Biochemist: The target is excinuclease ABC subunit C from Pontibacter: MQVHEPHYFVYIFGDQPREDVEIGIAGNLQHLAHTKEAPAPHKAPPAKLVYYEHYKVEDEALNRERQLRDGTRDATYQLIESMNPNWLDLSDTLED

The starting nanobody, numbered sequentially along its chain, is: EVQLVESGGGLVQPGGSLTLSCAASGSISSFITMAWYRQAPGKKRELVAGILLVGNTNYMDSVKGRFTISRDNAKNSVYLQMNSLRAEDTAVYYCAAGYGVGDNFDYWGQGTLVTVSS

A model of the two together, with the target as the first chain:
Amino acid sequence: MQVHEPHYFVYIFGDQPREDVEIGIAGNLQHLAHTKEAPAPHKAPPAKLVYYEHYKVEDEALNRERQLRDGTRDATYQLIESMNPNWLDLSDTLED
Amino acid sequence: EVQLVESGGGLVQPGGSLTLSCAASGSISSFITMAWYRQAPGKKRELVAGILLVGNTNYMDSVKGRFTISRDNAKNSVYLQMNSLRAEDTAVYYCAAGYGVGDNFDYWGQGTLVTVSS
């Protein structure tokens, strides 16, 4: 069985508080956050990393991503705000 | 190998104060989230306070205004200043740390006992 070193992140990107968000999973969240440029700031997809969870096991991350996608918008906003009430851009925390 | 080591627990009278400390060894990367949990006998483990690398904090309702969480990022350490202690604060306190913002922590300490009794 292959020994696996990757990290799995379940993430939420947003922009303005309580507006549209993008939920997903990534193995290299720092790289993903860098590729979210906004050459057209209006109409751009959400580019602020407002929430993320870390997992060592891919299946756990996949199950969590599904759970979040199946949840309500309000539940997603409450989750973000429980740890990041001001919807700050957390991409600076990824400097590893 | 990351290890979290708690200290500062003990016996204290109601109304007293304690400072809990937790130091991480075996890691040079800063944790994204550090937190304190507690578990009293016969009860579920519950989040007491959390703190993000960016400084945001959160507290359970029953400790707001009495407990203060802080961290020293250079030392990979987290602290819990506990004031105005009550009997219901009696519990084993656990340090937790992780590389995400959520409550799924990668590492847990062994715990330090806090007893509040007259």

Where do they meet?

Structural biologist: The binder's CDR3 runs along the target strand around Tyr52 and His54, while CDR1 and CDR2 reach the target's helical Thr93. All structures and outcomes here come from comparing computed predictions, not from measurements.

Biochemist: Call the running best the template. What about binder mutations Leu52→Asp and Asn104→Asp?

Structural biologist: Leu52 grazes target Met83; Asn104 hydrogen-bonds to the target's His54 backbone and rests on Tyr55. This candidate is a poorer predicted binder. It has no reliable pose, though added negative charge may suit this acidic site badly.

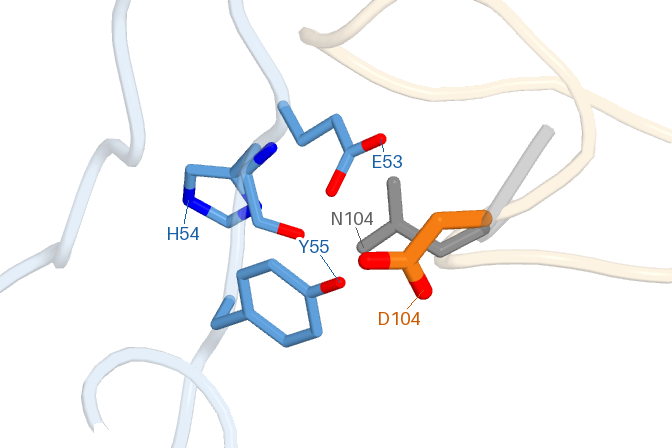
Asn104→Asp overlaid on the template's pose, with the old side chain gray, the new orange, and target Glu53, His54 and Tyr55 blue. Here and below, any dashes link polar atoms that lie close in one sampled model; the text follows the consensus of the predictions, so the two can differ.

Biochemist: And Leu52→Ala with Gly102→Ile?

Structural biologist: Leu52 brushes target Met83, and Gly102 pairs backbones with target Tyr52. The candidate scores below the template, with no dependable placement. Isoleucine might obstruct the pairing, but either mutation could be responsible.

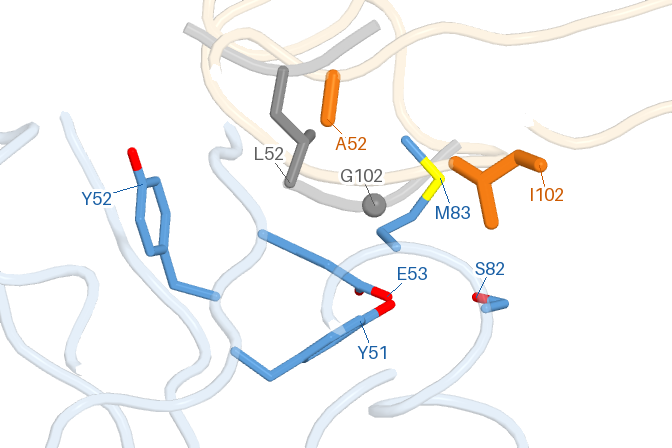
Gly102→Ile and Leu52→Ala with target Tyr52 and Met83.

Biochemist: What about Asn58→Asp with Asn104→Phe?

Structural biologist: Asn58 in CDR2 skims target Ser82 and Met83; Asn104 meets target His54 and Tyr55. The pair is expected to reduce affinity. The pose is uncertain, but phenylalanine cannot make asparagine's side-chain hydrogen bonds.

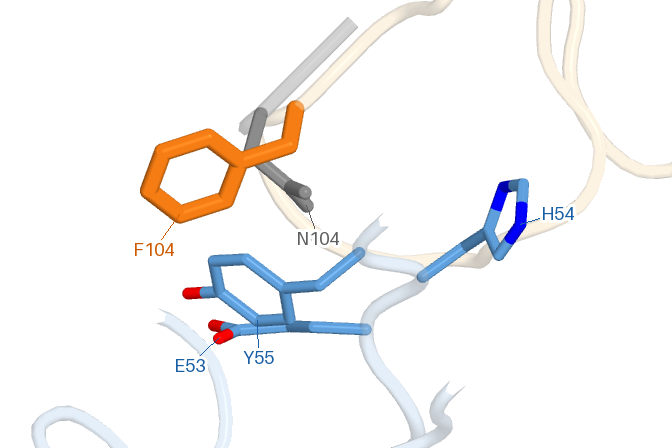
Asn104→Phe with target Glu53, His54 and Tyr55.

Biochemist: How do Val54→Asn and Asp103→Val fare?

Structural biologist: Val54 in CDR2 rests on target Thr93, and Asp103 in CDR3 sits near the like-charged target Glu53. This is a better predicted binder and becomes the template. Val103 makes a backbone hydrogen bond to target Tyr51 and contacts Leu79 and Met83, although binder Val101 loses Met83 and Asn54 hardly reaches Thr93. Relief of charge repulsion plausibly helps, but neither mutation is isolated.

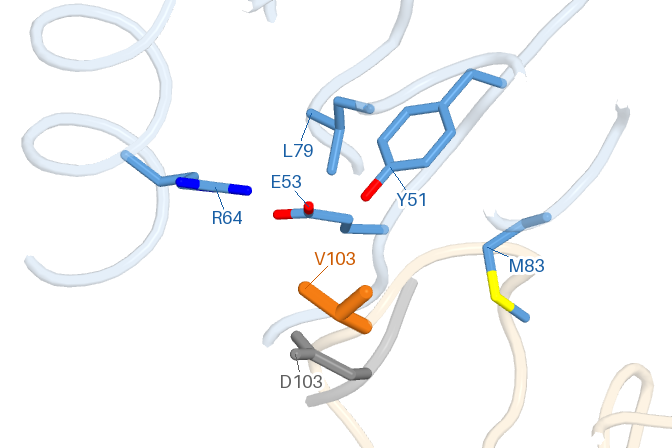
Asp103→Val with target Tyr51, Glu53, Leu79 and Met83.

Biochemist: And Gly100→Met with Val103→Ile?

Structural biologist: Gly100 lightly touches target Tyr52 and His54; Val103 has the contacts just described. The candidate scores far below the template. No trustworthy pose emerges, perhaps because the bulkier loop cannot lie against the strand.

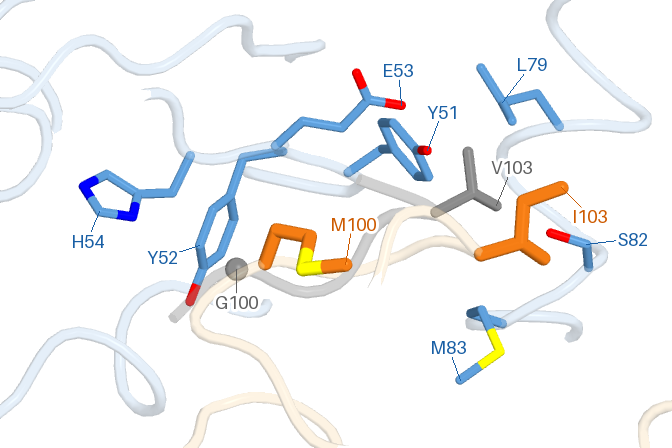
Val103→Ile and Gly100→Met with target Tyr51, Tyr52, His54 and Met83.

Biochemist: What does Val101→Leu do?

Structural biologist: Val101 pairs backbones with target Tyr52 and nestles against that residue and Leu90. The mutation is expected to reduce affinity. Leucine keeps those contacts and adds target Tyr51 and Met83, so contacts alone don't explain the loss.

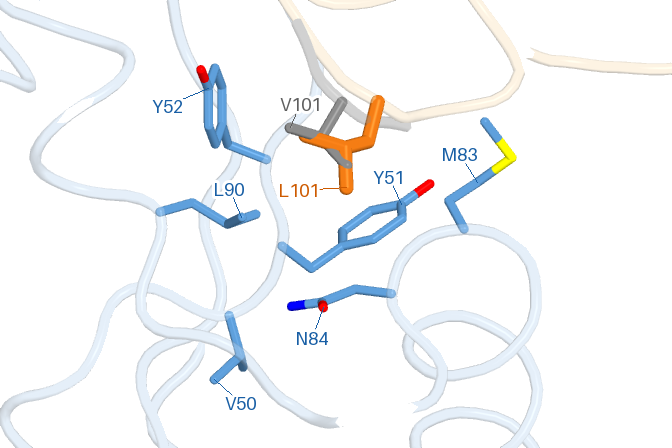
Val101→Leu with target Tyr51, Tyr52, Met83 and Leu90.

Biochemist: And Gly102→Tyr with Tyr107→Asp?

Structural biologist: Gly102 bonds to the target's Tyr52 backbone, while Tyr107 just reaches target Lys56. By the model, this candidate is far less likely to bind. With no credible pose, I can't apportion the effect.

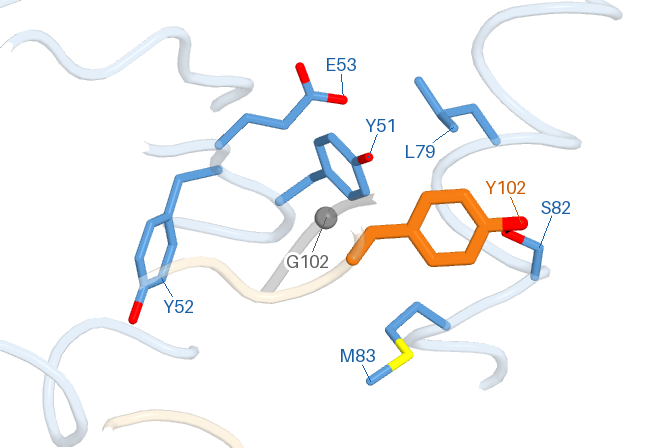
Gly102→Tyr with target Tyr51, Tyr52 and Glu53.

Biochemist: How about Asn58→Tyr with Asn104→His?

Structural biologist: Asn58 skims target Ser82 and Met83; Asn104 engages target His54 and Tyr55. The candidate scores about level with the template, which stays. Tyr58 grazes Ser82, while His104 preserves asparagine's contacts and adds target Glu53, apparently a comparable arrangement.

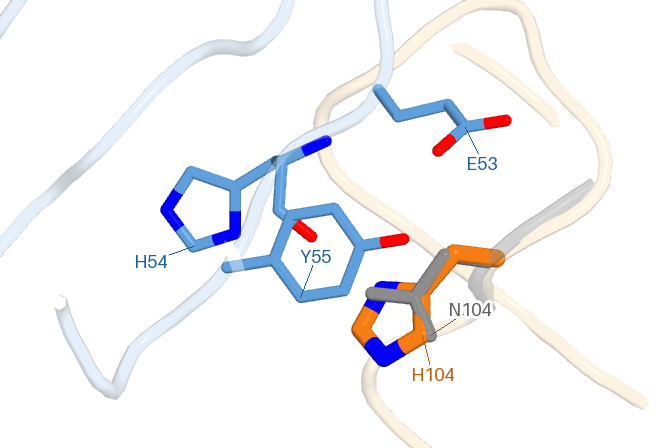
Asn104→His with target Glu53, His54 and Tyr55.

Biochemist: What about Val103→Gly?

Structural biologist: Val103 bonds to target Tyr51 and leans on Leu79 and Met83. The candidate is a far better predicted binder and becomes the template. Glycine keeps only the backbone bond, but binder Val101 gains target Tyr51 and Met83, and binder Leu52 gains Leu90. Removing the side chain probably lets the loop settle into this hydrophobic patch, outweighing Asn104's lost hydrogen bond and packing.

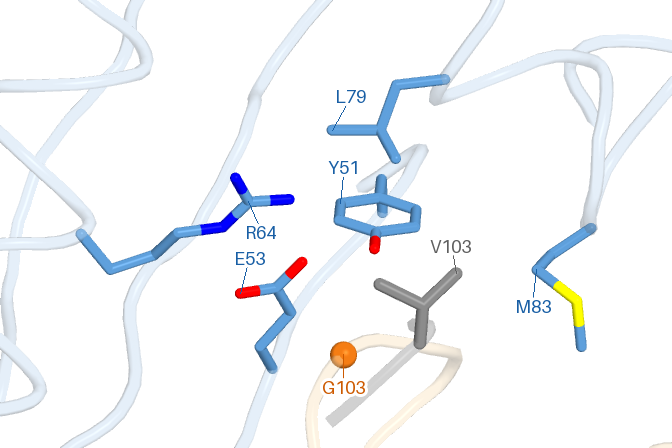
Val103→Gly with target Tyr51, Leu79 and Met83.

Biochemist: And Gly102→Tyr alone?

Structural biologist: Gly102 still pairs with target Tyr52. This mutation is expected to reduce affinity greatly. No convincing pose remains, suggesting that the backbones approach too closely to admit a ring.

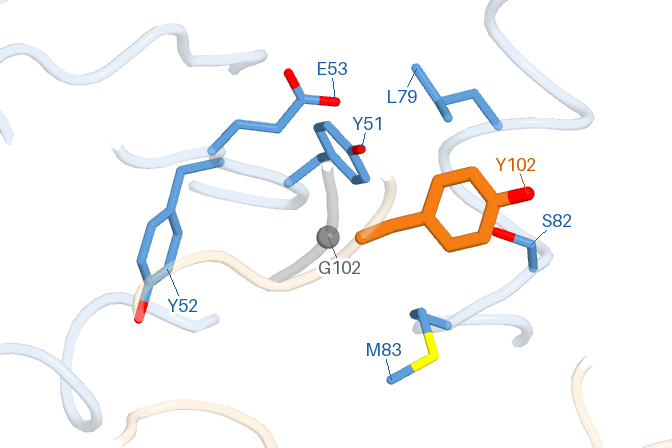
Gly102→Tyr with target Tyr52, Leu79 and Met83.

Biochemist: What of Leu53→Arg with Asn54→Leu?

Structural biologist: Both CDR2 residues meet target Thr93, Leu53 only faintly. The candidate scores above the template and replaces it. Arg53 hydrogen-bonds to the target backbone at Thr93 and Glu95, and Leu54 lies against target Asp92 and Thr93. Arginine's long reach toward this acidic tail and leucine's broader packing may both contribute.

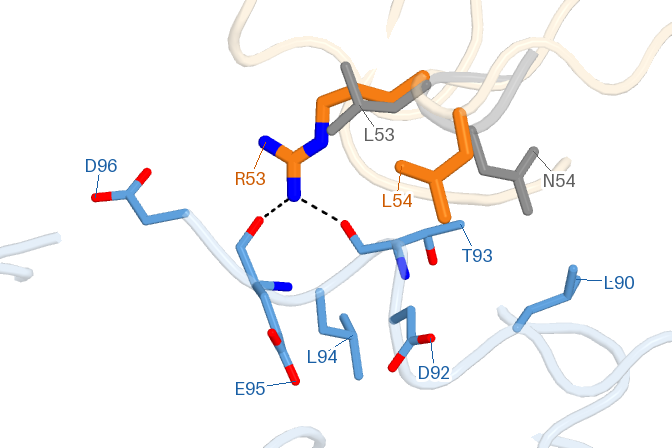
Asn54→Leu and Leu53→Arg with target Asp92, Thr93 and Glu95.

Biochemist: And Asn58→Val?

Structural biologist: Asn58 now hydrogen-bonds to the target's Ser82 backbone and contacts Met83 and Pro85. Predicted affinity is essentially unchanged, and the template stays. Valine retains the packing without the bond, so that bond seems dispensable.

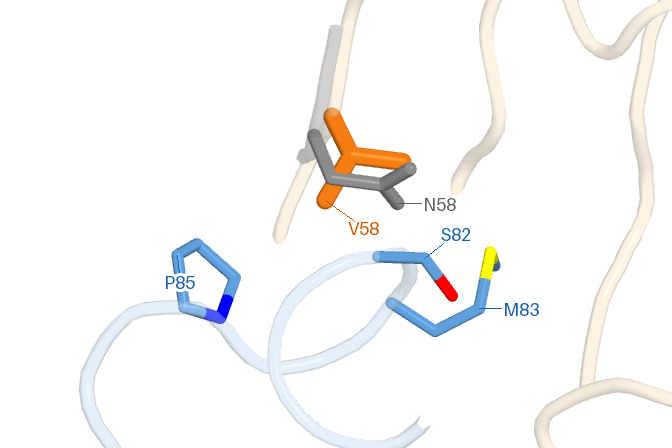
Asn58→Val with target Ser82, Met83 and Pro85.

Biochemist: How about Leu54→Asn with Gly103→Thr?

Structural biologist: Leu54 covers target Asp92 and Thr93; Gly103 bonds to target Tyr51. The model makes this candidate less likely to bind. Asn54 keeps the packing and adds a hydrogen bond to Asp92, and binder Asn104 regains its His54 bond. Thr103, however, trades the Tyr51 bond for contact with target Met83, which may be the cost.

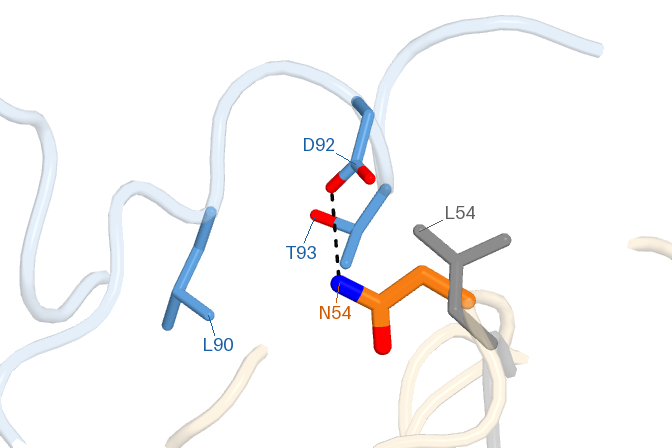
Leu54→Asn with target Leu90, Asp92 and Thr93.

Biochemist: What does Ile32→Tyr do?

Structural biologist: Ile32 in CDR1 sits against target Tyr52 and Thr93. The result is a much poorer predicted binder. Tyrosine keeps both contacts, but binder Leu52 loses target Leu90 and Leu54 loses target Asp92, as though the ring props CDR2 away.

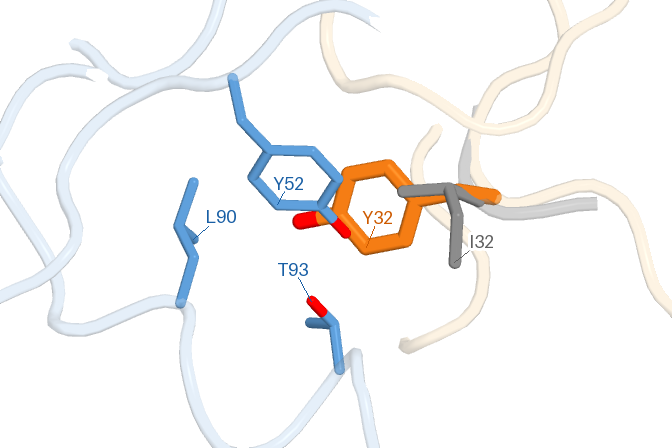
Ile32→Tyr with target Tyr52, Leu90 and Thr93.

Biochemist: And Val101→Ile?

Structural biologist: Val101 is surrounded by target Tyr51, Tyr52, Met83 and Leu90. The candidate scores below the template. Isoleucine keeps these contacts and the backbone bond, but binder Leu52 loses Leu90. Together with the leucine result, this suggests a pocket sized for valine.

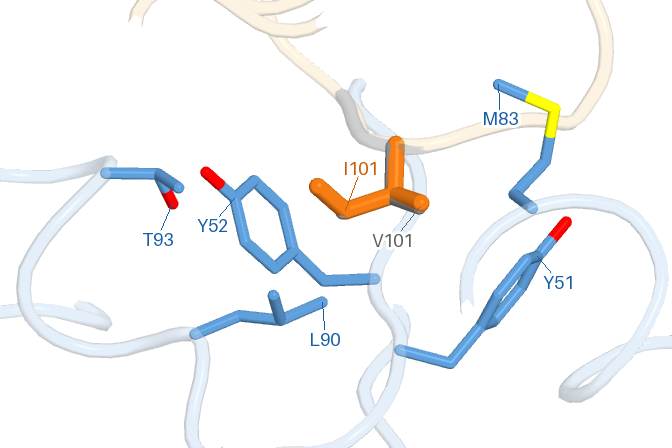
Val101→Ile with target Tyr51, Tyr52, Met83 and Leu90.

Biochemist: What about Gly103→Arg with Asn104→Met?

Structural biologist: Gly103 bonds to target Tyr51, while Asn104 now only brushes target His54 and Tyr55. The pair is expected to reduce affinity sharply. Met104 rests on Tyr55; Arg103 loses the bond and meets target Glu53 and Arg64. Bulk and repulsion from Arg64 are plausible causes, though methionine may contribute.

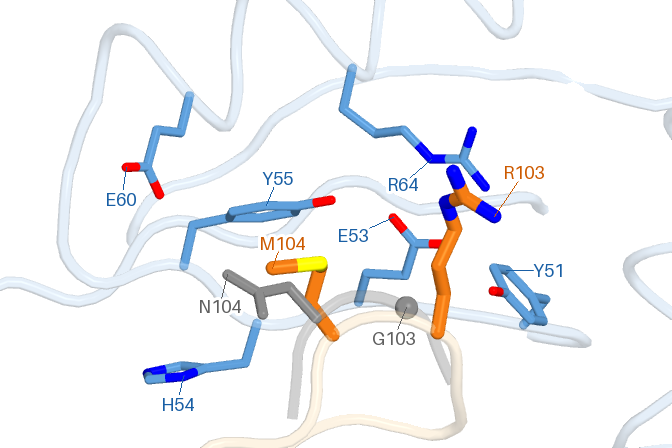
Gly103→Arg and Asn104→Met with target Glu53, Tyr55 and Arg64.

Biochemist: And Asn58→Trp with Tyr99→Ser?

Structural biologist: Asn58 engages target Ser82, Met83 and Pro85; Tyr99 in CDR3 lies against target His54. This candidate scores far below the template. Trp58 retains only Met83, and Ser99 still touches His54. Binder Leu52 loses target Leu90 and Gly103 loses its Tyr51 bond, so either size change may shift the binder.

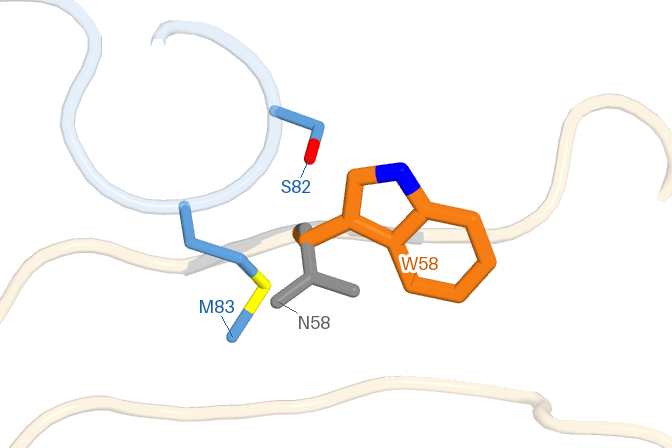
Asn58→Trp with target Ser82 and Met83, the template overlaid on the candidate's pose.

Biochemist: Which candidate is best overall?

Structural biologist: The one carrying Leu53→Arg, Val54→Leu and Asp103→Gly relative to the start. It is a far better predicted binder than the start, with a confidently modelled interface: EVQLVESGGGLVQPGGSLTLSCAASGSISSFITMAWYRQAPGKKRELVAGILRLGNTNYMDSVKGRFTISRDNAKNSVYLQMNSLRAEDTAVYYCAAGYGVGGNFDYWGQGTLVTVSS

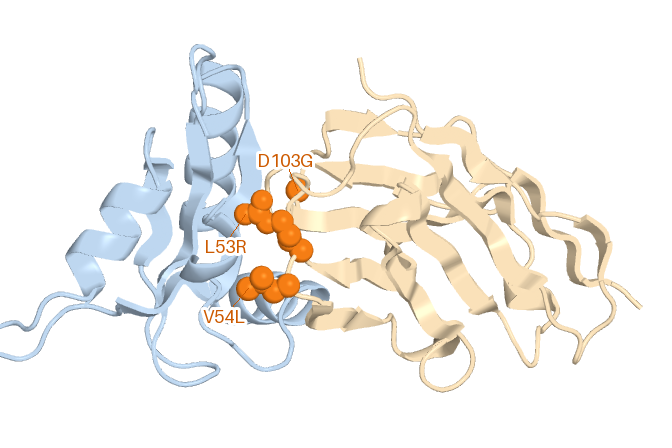
The final complex, with the target pale blue, the binder pale orange and side chains that differ from the start as orange spheres.

Biochemist: So what does this target want from a binder?

Structural biologist: The predictions favor a slim CDR3 that hydrogen-bonds through its backbone to target Tyr51 and Tyr52. That means glycine at binder positions 102 and 103, and valine at 101 to fit among those tyrosines, Met83 and Leu90. Near target Thr93, they favor isoleucine at binder position 32 and, as a pair, hydrogen-bonding Arg53 and hydrophobic Leu54.

Binder Leu47, Leu52 and Tyr99 add packing against target Met83, Leu90 and His54, respectively, while binder position 58 accepts asparagine or valine. The predictions disfavor tyrosine at 32 or 102 and larger side chains at 101 or 103. Charge at 103 also looks unfavorable, probably because target Glu53 and Arg64 are both within reach, though that evidence comes from paired mutations.